# A nanobody against a copper amine oxidase-like N-terminal domain-containing protein

The starting design was a 126-residue nanobody (VHH): QVQLVESGGGLVQAGGSLRLSCAASGRTSSILVTGWFRQAPGKEREIVGAISSRGTPLYYADSVRGRVTISRDYAQNTVYLQMNSLKPEDTAVYYCAAGYDGFPDIVPLQGAYEYWGQGTQVTVSS

Its target was a copper amine oxidase-like N-terminal domain-containing protein from Lactobacillaceae: MDFKNFKPYTLTSGPSTMTVSKSGVSFSQKSVIKLHKTRYARLLIDYKDKMVAVQEAEKDDENAAPFYNPKRKIITARWNYVDLVNSLANLMDWDTKKYTYRMDGKYIAEKKALVFDLKEHKILNK

In silico complex, binder last:
Amino acid sequence: MDFKNFKPYTLTSGPSTMTVSKSGVSFSQKSVIKLHKTRYARLLIDYKDKMVAVQEAEKDDENAAPFYNPKRKIITARWNYVDLVNSLANLMDWDTKKYTYRMDGKYIAEKKALVFDLKEHKILNK
Amino acid sequence: QVQLVESGGGLVQAGGSLRLSCAASGRTSSILVTGWFRQAPGKEREIVGAISSRGTPLYYADSVRGRVTISRDYAQNTVYLQMNSLKPEDTAVYYCAAGYDGFPDIVPLQGAYEYWGQGTQVTVSS
């Protein structure tokens, strides 16, 4: 049986988001699911176009960081790297001591990555 | 879509108690947090407290700590806010809200919540 005309119906709700606050960078449940619950991910930054890609990775890949922890009951991920927060804040001229910034992501299957445009953000406390 | 309906507001004397209800319907399976917010006349909306989808309280504002309890009834898909020892400064419109992110630094931020109820008035007389 050929599945060419079947289209997926989304059973999980919620946006694929990345949220940057003074204490870290967090990822929504949908983000983790879109990245196939990867245990490790690489962070890629496009400093020219001000974009971030979170790419599925293996433990031994260069610059891979722990991402999804299957021991937790809730499907989320968070990087508590203050130097990352500061780097993104410097790139975007953000005041992460005062404001929290959220971006929606788009999954790029050929790159196995979620891509977030930092220029298209929502401020959660303004 | 998620619909939230608050109930249980009203007039109460200082020192009294009141229980607010937040009934949720629609696609609630991916909701990770339900928050209670309030807005007093002339003031900005502020968090009162929040509870996880698994029934664990995540946050209580200092202004209400020790006087409120948030609980969840899974069978009725309802979150309760029990308020005791009410003060005139608790007078406000109370809103419930639902979101996809339960991290401690994000939970207090109203912009983190995708769905909002219409509000219920609580008036505490002296």

All structures and outcomes described here were computed, not measured. Numbering runs sequentially along each chain rather than by an antibody scheme.

The nanobody sat on the target mainly through CDR3. Its Y100, F103, I106 and L109 supplied packing, D101 and D105 paired with target arginines, and G111 made backbone hydrogen bonds. CDR1 lay along the target loop from Y9 to S13 and also touched target I74, while R54 of CDR2 sat near the similarly charged target K73. Each new design was compared with the incumbent, the best design up to that point.

## 1. L109Y

With L109Y, the predicted association with the target deteriorated sharply. In CDR3, L109 had nestled against target T100, L124 and N125. The tyrosine design could not be placed reliably, so its contacts were unknown, but a rigid ring may have been too large for this site.

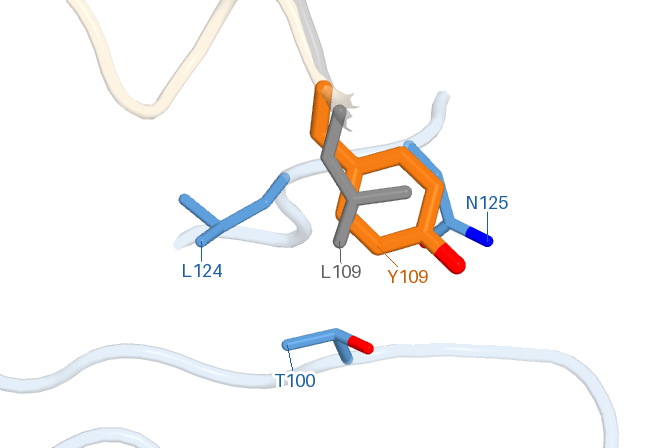
The L109Y swap beside target T100, L124 and N125, with the old side chain in gray, the new one in orange and target residues in blue. Only one of the repeated predictions is pictured each time, with dashes for its possible hydrogen bonds; the text counts only contacts that most of the models share.

## 2. G111S

The swap modeled here was G111S, and it appeared to impair binding severely. The backbone of G111 in CDR3 had hydrogen-bonded to target K122 and to the backbone of target L124. With serine, no convincing complex emerged. Glycine allows close approach and unusual backbone angles, and these bonds may have needed that freedom.

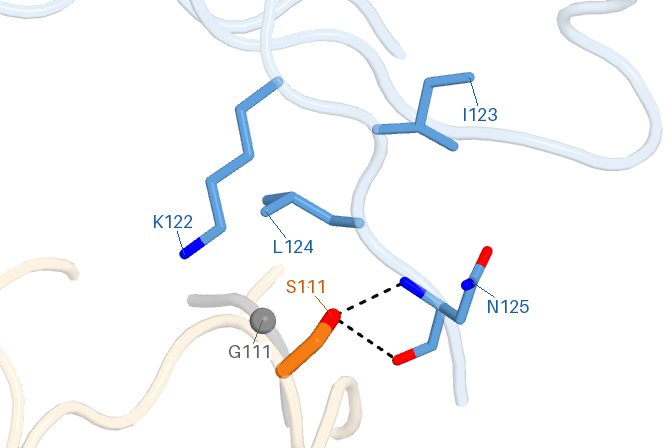
The G111S swap beside target K122, I123, L124 and N125.

## 3. A112V

When A112V was built in, the nanobody was predicted to be a much looser partner. A112 in CDR3 had only grazed target R102 and L124, yet the valine design had no dependable binding position. Its branched side chain may have crowded the neighboring backbone contacts.

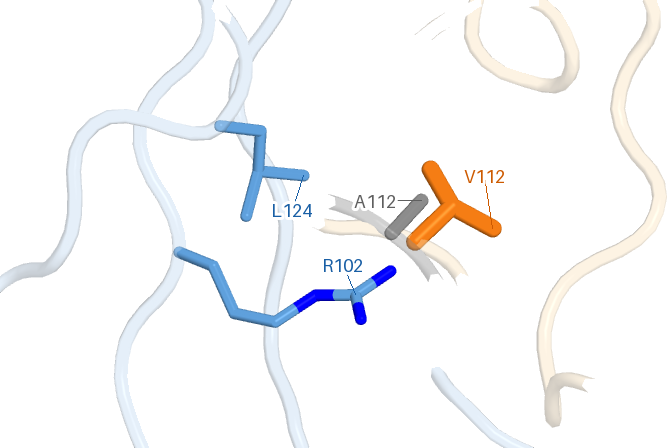
The A112V swap beside target R102 and L124.

## 4. D101S

D101S left the predicted hold on the target looser than the incumbent's. This CDR3 aspartate had formed a hydrogen bond with target S26 and a salt bridge with target R102. Serine, shorter and uncharged, kept no lasting contact, which probably explained the decline.

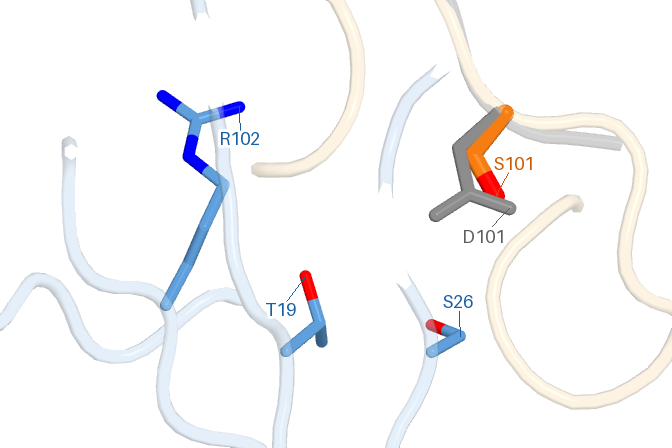
The D101S swap beside target T19, S26 and R102.

## 5. R27F

With R27F, the modeled association seemed to hold about level. In CDR1, R27 had rested on target Y9 and hydrogen-bonded to it and to the backbone of target T10. Phenylalanine lay against target L11 and S13 instead, and binder R54 gained a hydrogen bond to the backbone of target K73. The trade apparently came out even, and the swap was not kept.

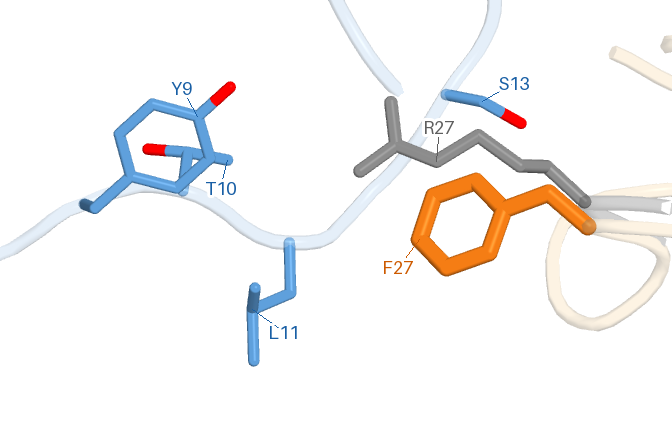
The R27F swap beside target Y9, T10, L11 and S13.

## 6. S30D and D101T

Modeled together, S30D and D101T appeared to impair binding. In CDR1, S30 had touched target S13 and hydrogen-bonded to its backbone. Aspartate kept that bond, leaned on target T12 and bonded to target Q29. In CDR3, threonine lost the links from D101 to target S26 and R102. The resemblance to D101S made D101T the likelier cause, although neither swap was tested alone.

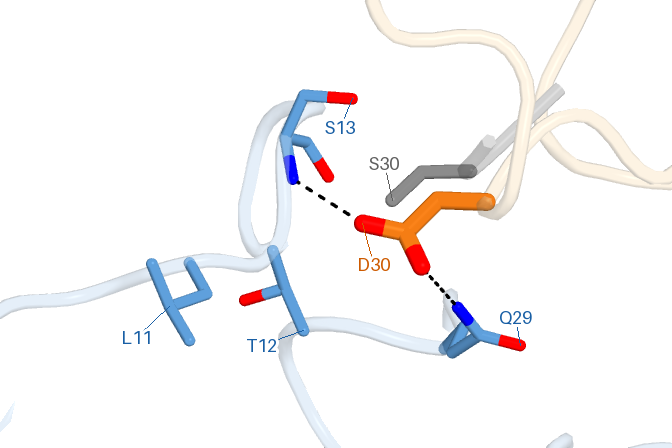
The S30D swap beside target L11, T12, S13 and Q29.

## 7. S30L

Once S30L was engineered in, the target was expected to find the nanobody a far looser partner. Leucine could not reproduce serine's side-chain hydrogen bond to the backbone of target S13, and the complex had no trustworthy arrangement. A bulky nonpolar group probably suited this polar loop edge poorly.

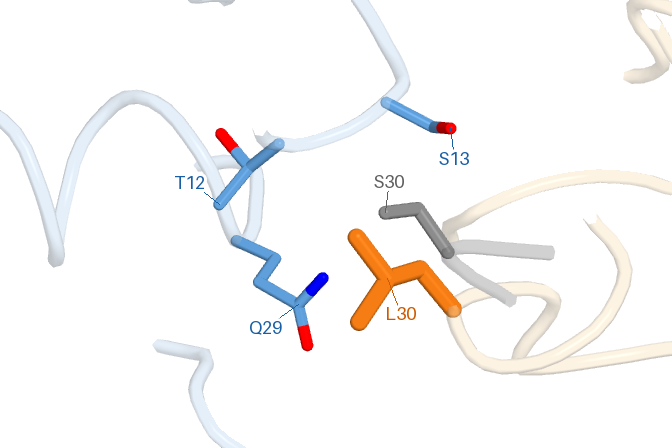
The S30L swap beside target T12, S13 and Q29.

## 8. S53Y and Y100D

S53Y and Y100D left the computed hold looser than that of the incumbent, which was still the starting design. In CDR2, where S53 had made no stable contact, tyrosine met target I74 and hydrogen-bonded to the backbone of target K73. In CDR3, however, Y100 had covered target S13, G14 and P15, whereas aspartate only skimmed the surface. Binder S30 also lost its contacts with target S13, and G111 its bond to target K122. These losses seemingly outweighed the gains.

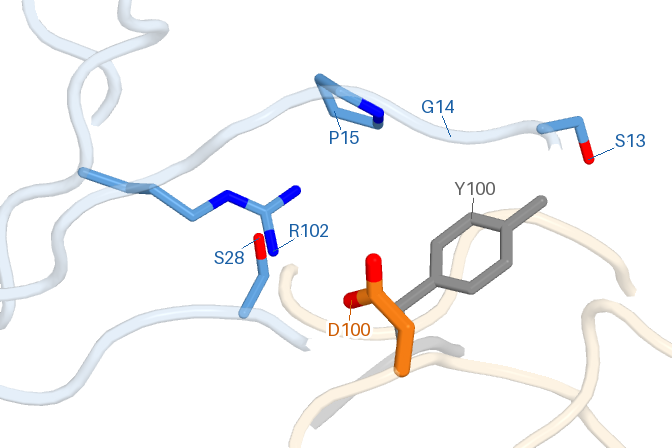
The Y100D swap beside target S13, G14, P15, S28 and R102.

## 9. S30D and E114Y

With S30D and E114Y, the predicted association improved. Where S30 had engaged only target S13, D30 rested against target T12 and hydrogen-bonded to the backbone of S13 and G14. In CDR3, E114 had merely brushed target P15, but Y114 lay against target P15 and R102 and hydrogen-bonded to the latter.

Carboxylates readily accept bonds from backbone amides, and aromatic rings sit well on proline and arginine, so either swap could have helped. Both were carried forward in the new incumbent.

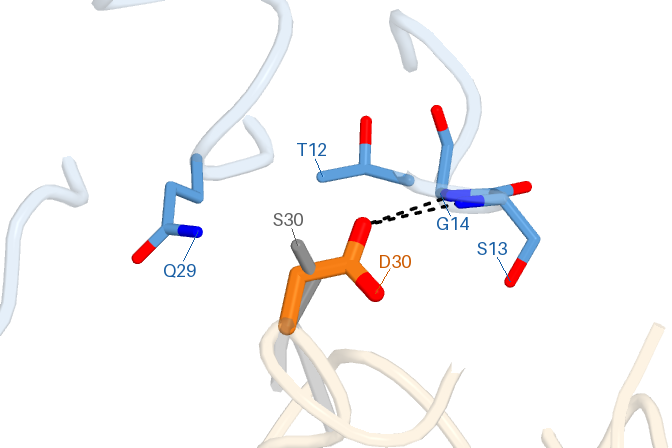
The S30D swap beside target T12, S13, G14 and Q29.

## 10. G102A

What was modeled in this case was G102A, and it appeared to enhance binding. Neither residue at this CDR3 position touched the target consistently, so direct contacts did not explain the gain. Elsewhere, the backbone of binder A112 acquired a hydrogen bond to target R102. Alanine is less flexible than glycine and may have steadied the loop in a useful shape. This design became the incumbent.

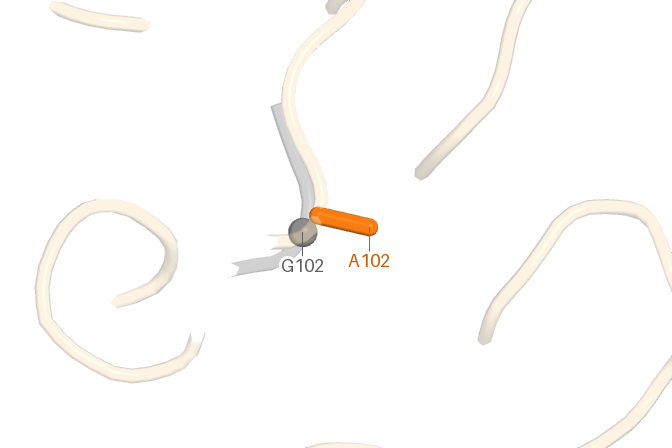
The G102A swap, with no target residue near enough to be drawn.

## 11. D105L and I106V

With D105L and I106V built in, the nanobody became a much looser partner in the prediction. In the incumbent's CDR3, D105 hydrogen-bonded to target S21 and formed a salt bridge with target R78, while I106 rested on target T19. The new design could not be positioned with confidence. Losing the charge, shortening the hydrophobic side chain, or both could have been responsible.

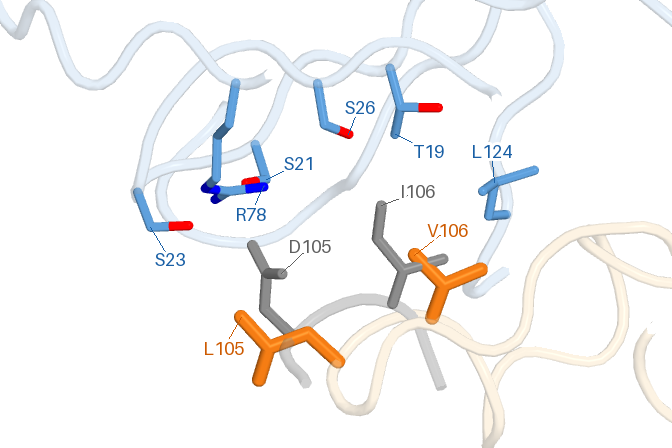
The D105L and I106V swaps beside target T19, S21, S23, S26, R78 and L124.

## 12. Y100D and D105E

Y100D and D105E left the modeled hold far looser than the incumbent's. Glutamate preserved the links from D105 to target S21 and R78 and added hydrogen bonds to target S23. By contrast, D100 gave up tyrosine's hydrogen bond to target S13 and its packing against G14 and P15. Binder R27, D30 and F103 lost contacts too. The pattern pointed toward Y100D, though this pair alone could not establish that.

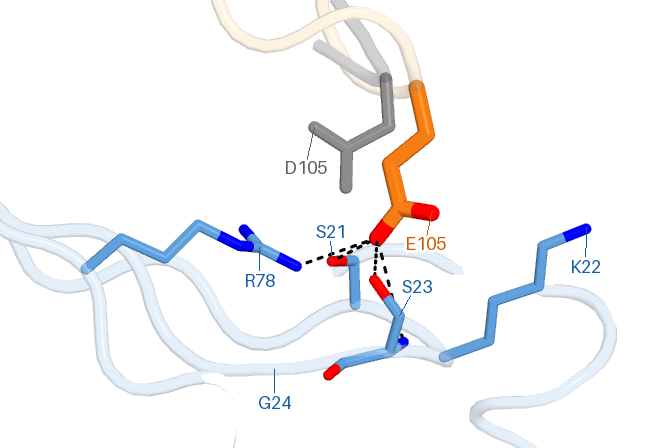
The D105E swap beside target S21, K22, S23, G24 and R78.

## 13. Y100D

With Y100D alone, the computed association deteriorated greatly. Aspartate lost tyrosine's grip on target S13 to P15 and only grazed target S28 and Q29. Binder R27 and D30 also shed contacts with that loop. Binder D101 regained its links to target S26 and R102, and F103 reached target A77, but these did not compensate. Y100D was thus sufficient for a large predicted loss, perhaps because the ring both covered the target loop and helped seat CDR1 beside it.

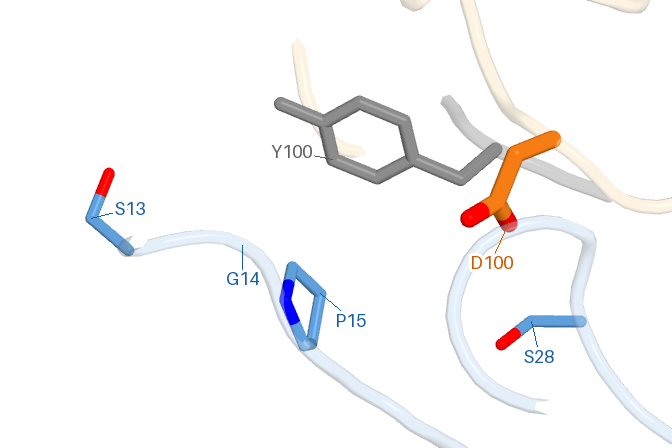
The Y100D swap beside target S13, G14, P15 and S28.

## 14. F103T and A112Y

The pair modeled here was F103T and A112Y, and it appeared to impair binding heavily. In CDR3, F103 had spanned target S26, T76 and R78, and the backbone of A112 had bonded to target R102. No reliable complex was obtained. Threonine may have left a gap, and tyrosine may have crowded a site where valine had also fared badly, but their effects were not separated.

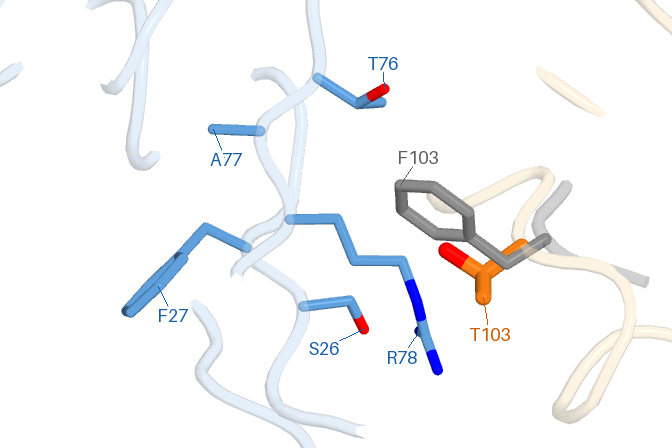
The F103T swap beside target S26, F27, T76, A77 and R78.

## 15. G99T and F103S

When G99T and F103S were engineered into CDR3, the target was expected to find the nanobody a looser partner. Binder position 99 made no persistent contact before or after. S103 only brushed target S26, where phenylalanine had lain across S26, T76 and R78. The backbone of binder R27 also lost its bond to target S13, and binder R54 came near the positive target K73. Lost aromatic packing was a plausible cause, although G99T may have altered the loop as well.

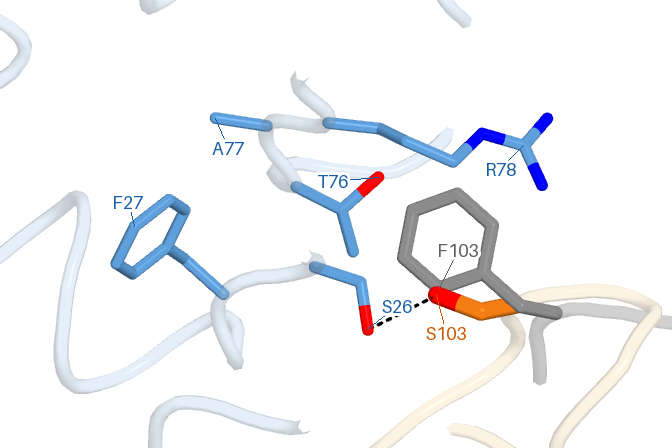
The F103S swap beside target S26, F27, T76, A77 and R78.

## The final design and what the target wants

The best overall was design 10, carrying S30D, G102A and E114Y: QVQLVESGGGLVQAGGSLRLSCAASGRTSDILVTGWFRQAPGKEREIVGAISSRGTPLYYADSVRGRVTISRDYAQNTVYLQMNSLKPEDTAVYYCAAGYDAFPDIVPLQGAYYYWGQGTQVTVSS

Its predicted binding was far better than that of the starting design, and its interface was modeled with moderate confidence.

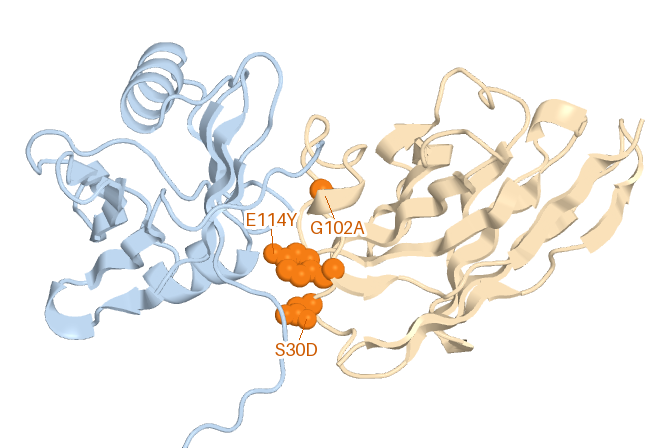
The whole final complex, with the target in pale blue, the binder in pale orange and the side chains changed by S30D, G102A and E114Y as orange spheres.

The predictions favored an interface carried by CDR3, with aromatic rings at binder positions 100 and 103, one on the target loop around P15 and the other across the strands near R78. They favored keeping an acid at 105 opposite target R78 and aliphatic side chains at 106 and 109, although 103, 105 and 106 were changed only in paired swaps. Aspartate was preferred at 101, even though its contacts did not persist in the final model.

Around this core, the predictions favored binder D30 and Y114 as a pair, alanine at 102, and small residues at 111 and 112, where the backbone did the bonding. Position 27 tolerated arginine or phenylalanine. They argued against adding bulk at 109, 111 or 112, placing leucine at 30, removing the acids at 101 and 105, or trading the central rings for small polar or charged side chains.